Review of a minibinder against a Campylobacterota plasmid stabilization protein

Target, a plasmid stabilization protein from Campylobacterota (possibly one domain of it): MKIIESKQFKDELRVIAFYIKKDKLSASLSFVTLLKKKIRDLKDFPYQYKKSIYFDNEEIRDMVYTGYTIVYEVNQEQNTLELLSIFNQNLPDL

Starting minibinder, 86 residues: MSLLELLRSDSDSDEDLIKILREEAKEGKIRLSSRFLEDIVKFVKLAKKNPKAREEFKKAVDYAKKNGSIKALFLRLFIAYQYVKR

The site combines a target loop, Ile53 to Asp56, with strands carrying Val71, Glu73, Glu82, Leu84 and Phe87. It also takes in a helix bearing Lys7, Gln8, Asp11 and Glu12, and the target's tail, Gln89 to Leu94. In the starting model, binder residues 31 to 33 run along the target loop, joined by Phe36 from helix 3. Binder helix 5 crosses the strands, and helix 4 meets the target helix.

All structures and changes in binding here are predictions, not measurements. Each design is compared with its parent sequence, the best one up to that point.

1. Glycine in place of Lys71, with histidine in place of Arg86, is expected to reduce affinity greatly. In the parent sequence, Lys71 of helix 5 lies against target Phe55, Ile60 and Leu84 and forms a salt bridge with Glu73, while the terminal Arg86 only grazes target Asn90. The variant cannot be placed reliably on the target. Glycine removes the lysine's contacts and tends to destabilize helices, making it the likelier cause, although the two substitutions are not separated. Neither is kept.

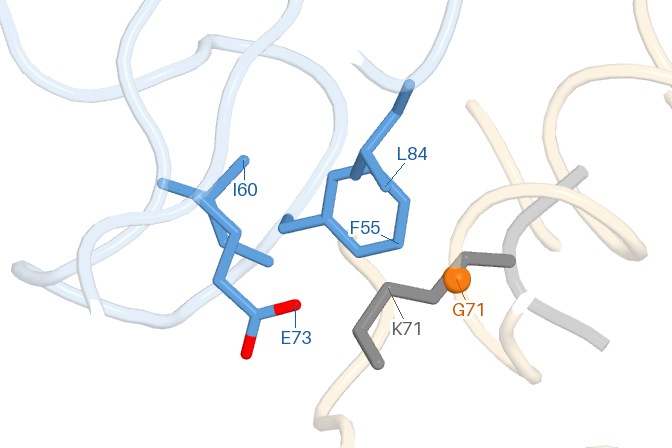
Glycine in place of Lys71 near target Phe55, Ile60, Glu73 and Leu84, with the old side chain gray, the new residue orange and the target's residues blue. In every panel, a dashed line is a polar contact in that particular model; a bond that most other predictions lack is treated as absent in the text.

2. Threonine in place of Ser33 is predicted to be beneficial and enters the parent sequence. Both versions of this loop residue hydrogen-bond to the backbone of target Ile53 and pair backbone to backbone with Tyr54. Serine rests against Tyr54 alone, whereas threonine also touches target Ile53, Phe55 and Asp56. The added methyl group probably fills space along the loop, and the branched side chain may favor an extended backbone.

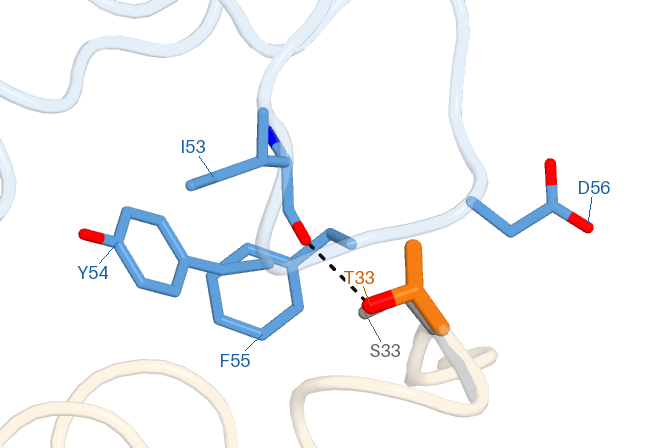
Threonine in place of Ser33, beside target Ile53, Tyr54, Phe55 and Asp56.

3. Glutamine in place of Tyr63, with leucine in place of Ala72, is inferior by the score and is dropped. Tyr63, in helix 4, leans on target Gln8 and hydrogen-bonds to Asp11, while glutamine makes no lasting contact. Leu72, in helix 5, gains packing against target Gln8 and Leu84. Among other shifts, binder Arg76 loses its salt bridge to target Glu12 and binder Arg86 gains one to target Asp93. The losses seem to outweigh the gains, but neither substitution can be blamed alone.

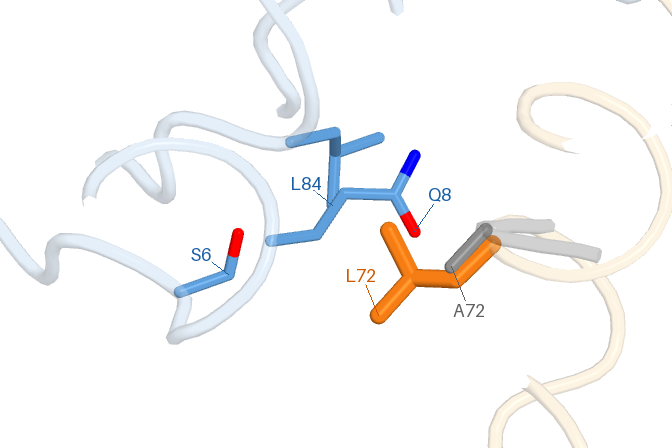
Leucine in place of Ala72, with target Ser6, Gln8 and Leu84.

4. Asparagine in place of Gln82 is predicted to be neutral, and the parent sequence stands. This helix 5 glutamine only brushes target Gln89, and the shorter amide holds no consistent contact. Binder Leu75 also slips away from target Val71. Neither contact appears to contribute much in this setting.

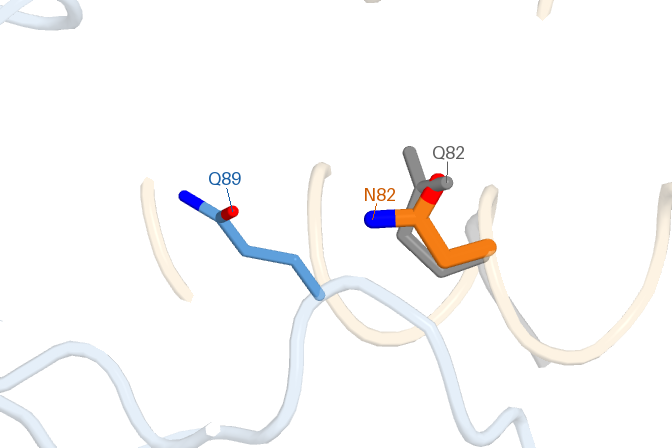
Asparagine in place of Gln82, near target Gln89.

5. Serine in place of Thr33, with arginine in place of Tyr83, leaves expected affinity about unchanged and is not adopted. Serine keeps the loop's hydrogen bonds but gives up threonine's packing. In helix 5, Tyr83 touches target Pro92; arginine retains that contact, bonds to the proline's backbone and reaches target Asp93. A gain at the tail may offset a loss at the loop, though the arginine is never tested alone.

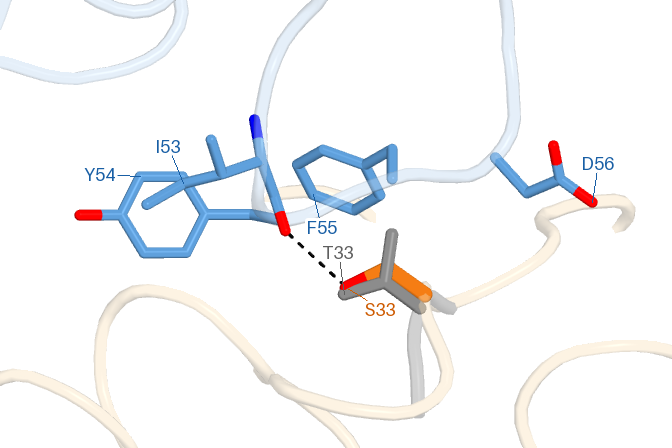
Serine in place of Thr33, beside target Ile53, Tyr54, Phe55 and Asp56.

6. Histidine in place of Arg76 is expected to reduce affinity, so arginine stays. From helix 5, Arg76 lies against target Gln8 and forms a salt bridge with Glu12, whereas histidine scarcely reaches either. Being shorter and mostly uncharged at neutral pH, histidine is probably a poor partner for this acidic part of the target helix.

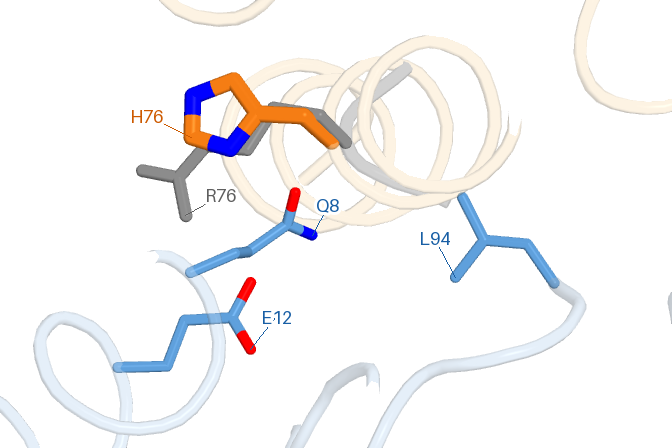
Histidine in place of Arg76, with target Gln8, Glu12 and Leu94.

7. Tyrosine in place of Phe36 is predicted to be deleterious and is set aside. The phenylalanine, in helix 3, sits against both target Tyr54 and Phe55, but tyrosine keeps only the Tyr54 contact. The residues differ by one hydroxyl, which suggests that this aromatic cluster lacks either room or a hydrogen-bond partner for it.

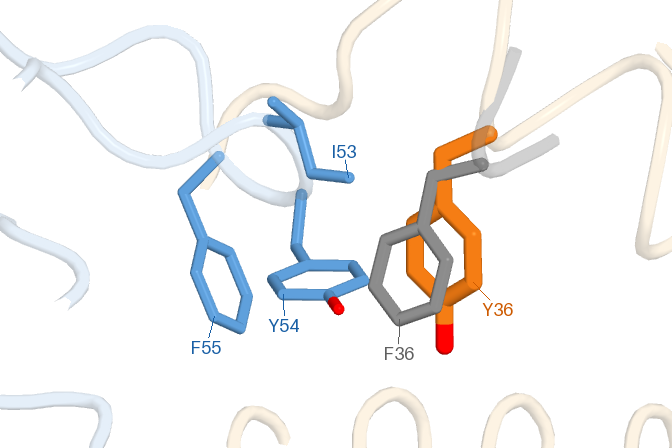
Tyrosine in place of Phe36, near target Ile53, Tyr54 and Phe55.

8. Aspartate in place of Arg31 gives a design that is inferior by the score, and arginine is retained. Either loop residue touches target Asp56 and shares a backbone hydrogen bond with it, but only arginine adds a salt bridge. Since the backbone pairing survives, the penalty probably comes from putting a negative charge beside another.

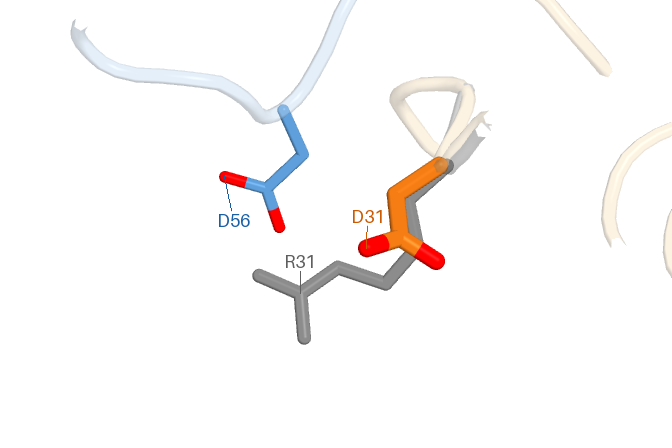
Aspartate in place of Arg31, beside target Asp56.

9. Glutamate in place of Leu32, with isoleucine in place of Ala72, is predicted to be strongly deleterious and is discarded. In the parent sequence, the loop's Leu32 rests on target Phe55, and Ala72 hardly meets target Gln8. No dependable model of the new complex emerges. A carboxylate against an aromatic surface is a plausible cause, but this pair cannot distinguish its effect from that of isoleucine.

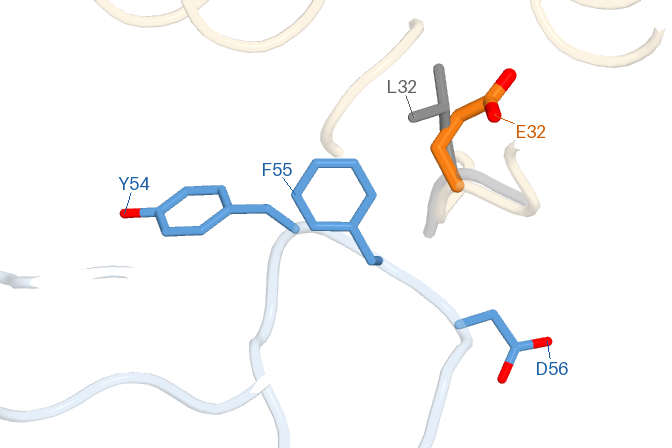
Glutamate in place of Leu32, near target Tyr54, Phe55 and Asp56.

10. Alanine in place of Thr33 is expected to reduce affinity, and threonine remains. Alanine preserves the backbone pairing and packing with target Tyr54 but has no hydroxyl to bond to the Ile53 backbone. Its other loop contacts disappear, and binder Phe36 loses touch with target Phe55. Together with the serine variants, this suggests that both the hydroxyl and the methyl of threonine are useful.

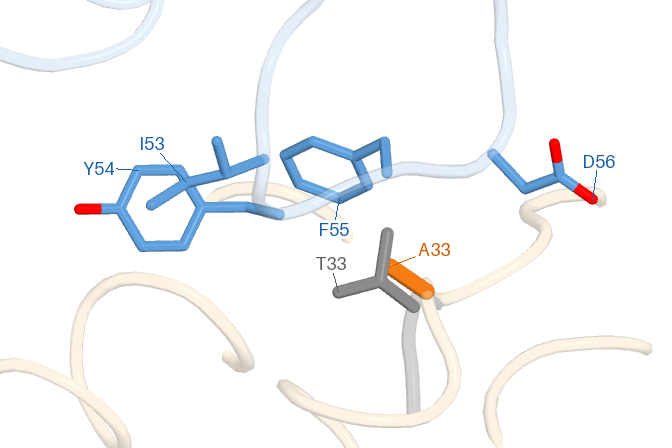
Alanine in place of Thr33, beside target Ile53, Tyr54, Phe55 and Asp56.

11. Phenylalanine in place of Ile79, with tryptophan in place of Arg86, is inferior by the score and is not carried forward. Ile79, in helix 5, contacts target Phe87 and Leu94; the larger ring keeps Phe87 and exchanges Leu94 for Glu12, Ile16 and Ile86. Tryptophan stays against target Pro92 but loses arginine's hydrogen bond to its backbone. Packing grows elsewhere, although binder Thr33 parts from target Asp56. Crowding or the lost bond may be responsible, but the contacts do not settle it.

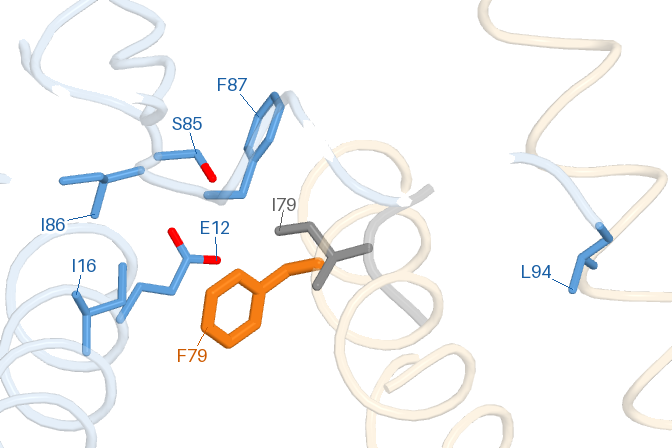
Phenylalanine in place of Ile79, with target Glu12, Ile16, Ile86, Phe87 and Leu94.

12. Lysine in place of Glu38, with valine in place of Asp39, is expected to enhance affinity, and both join the parent sequence. Neither original helix 3 residue holds a contact with the target. Valine now meets Leu94 in the target's tail, while lysine has no regular partner in this model. The benefit could reflect that hydrophobic contact, less negative charge near a site rich in acidic residues, or both.

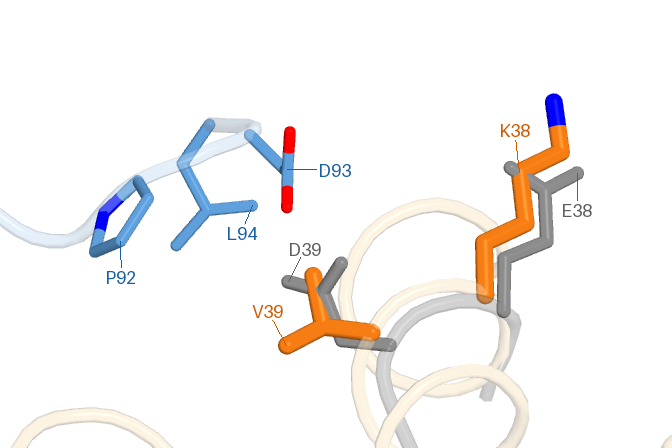
Valine in place of Asp39 and lysine in place of Glu38, near target Pro92, Asp93 and Leu94.

13. Glutamine in place of Asn67 is about equal by the score, so asparagine stays. The longer side chain turns a glancing contact between helix 4 and target Lys7 into packing. Contact between two flexible polar side chains may simply be worth little.

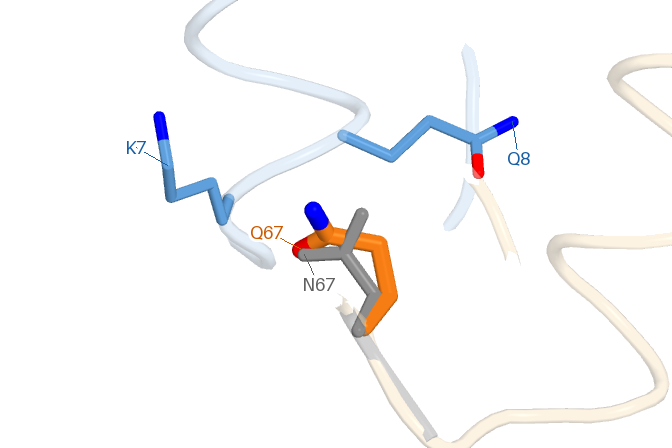
Glutamine in place of Asn67, near target Lys7 and Gln8.

14. Glutamate in place of Leu32, now by itself, is expected to reduce affinity sharply and is rejected. Leucine covers target Phe55, and with glutamate the binder again has no trustworthy placement. This substitution is therefore enough to cause a loss like that of design 9, probably because burying a charge against the ring is costly. The effect of isoleucine at binder position 72 remains unknown.

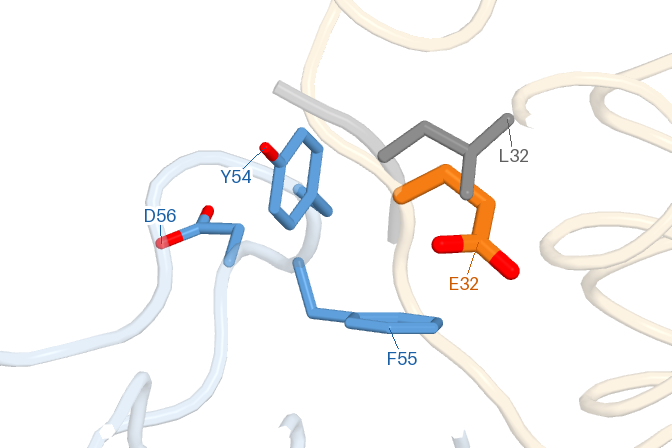
Glutamate in place of Leu32, with target Tyr54, Phe55 and Asp56.

15. Aspartate in place of Tyr63, with glutamine in place of Leu75, is far inferior by the score, and neither is kept. Tyr63 ordinarily bonds to target Asp11, while Leu75 in helix 5 nestles against target Tyr54, Phe55 and Ser85. The variant's binding mode is too uncertain to describe. Aspartate could repel Asp11, and glutamine brings a polar amide to a largely hydrophobic patch, so either or both may contribute.

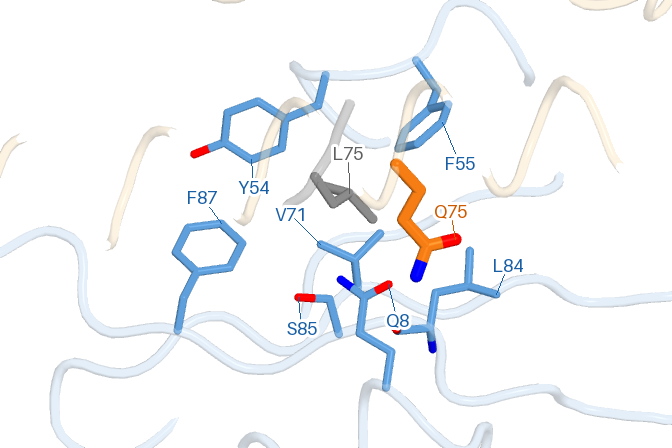
Glutamine in place of Leu75, among target Tyr54, Phe55, Val71, Leu84, Ser85 and Phe87.

16. Lysine in place of Ala72 is predicted to be beneficial and becomes part of the parent sequence. Where alanine only skims target Gln8, lysine lies along Gln8 and Leu84, makes a backbone hydrogen bond with Gln8 and forms a salt bridge with target Glu82. Neighboring binder Lys71 shifts its packing from target Ile60 to Glu73 and Leu84. Leucine also reaches Gln8 and Leu84 in design 3, so the charged tip may be the advantage, though the second substitution there clouds the comparison.

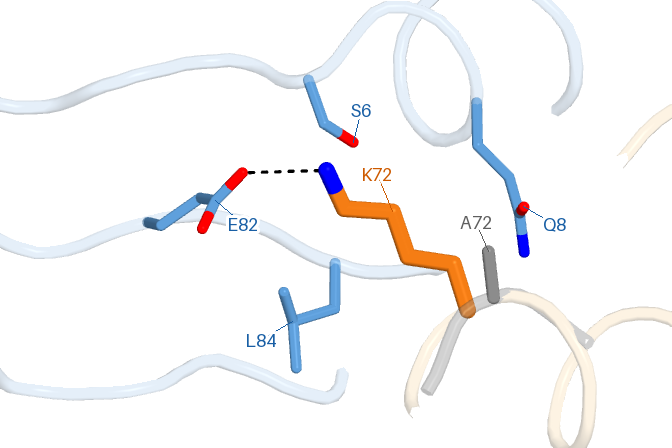
Lysine in place of Ala72, with target Ser6, Gln8, Glu82 and Leu84.

17. Valine in place of Ile79, with asparagine in place of Gln82, is superior by the score, and both are kept. Valine holds on to target Phe87 and sheds isoleucine's contact with Glu12. Asparagine touches target Gln89 without the hydrogen bond that glutamine makes in this parent sequence. Binder Leu75 takes over from Lys71 against target Leu84. These contacts do not readily explain the gain. The neutral prediction for asparagine in design 4 hints at valine, but the surrounding sequence has since changed.

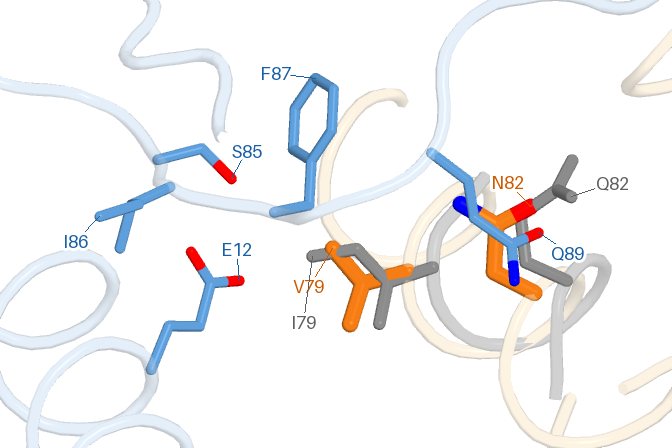
Valine in place of Ile79 and asparagine in place of Gln82, near target Glu12, Phe87 and Gln89.

The best sequence overall is that of design 17: MSLLELLRSDSDSDEDLIKILREEAKEGKIRLTSRFLKVIVKFVKLAKKNPKAREEFKKAVDYAKKNGSIKKLFLRLFVAYNYVKR

It differs from the start by Thr33, Lys38, Val39, Lys72, Val79 and Asn82. It is far superior to the start by the score, and its interface is predicted with confidence.

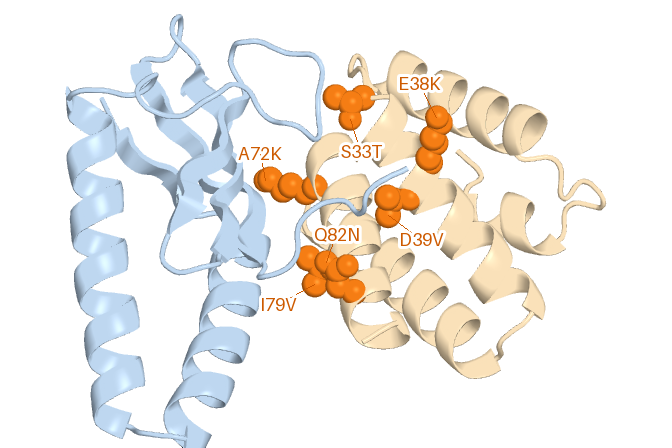
The final complex, with the target pale blue, the binder pale orange and the side chains that differ from the start as orange spheres.

The predictions favor a hydrophobic center over target Tyr54, Phe55 and Phe87, supplied by binder Leu32, Phe36, Leu75, Phe78 and Val79. Position 32 is best kept nonpolar, and position 36 prefers a ring without a hydroxyl. The case for Leu75 and for a compact residue at 79 rests on paired substitutions, and that for Phe78 on contacts alone. Along the target loop, they favor backbone pairing from binder positions 31 and 33, with threonine at 33 providing both a hydrogen bond and packing.

Around this center, the models favor long, positively charged side chains: binder Lys71 for target Glu73, Lys72 for Glu82 and Arg76 for Glu12. Binder Arg31 is preferred to aspartate beside target Asp56, although its salt bridge is absent from the final model. Binder Tyr63 supplies a hydrogen bond to target Asp11, and binder Lys38 and Val39 end up against the target's tail. The predictions argue against acidic residues facing the target loop, polar groups in the hydrophobic center, shortening the salt-bridging side chains, and adding bulk merely to increase contact.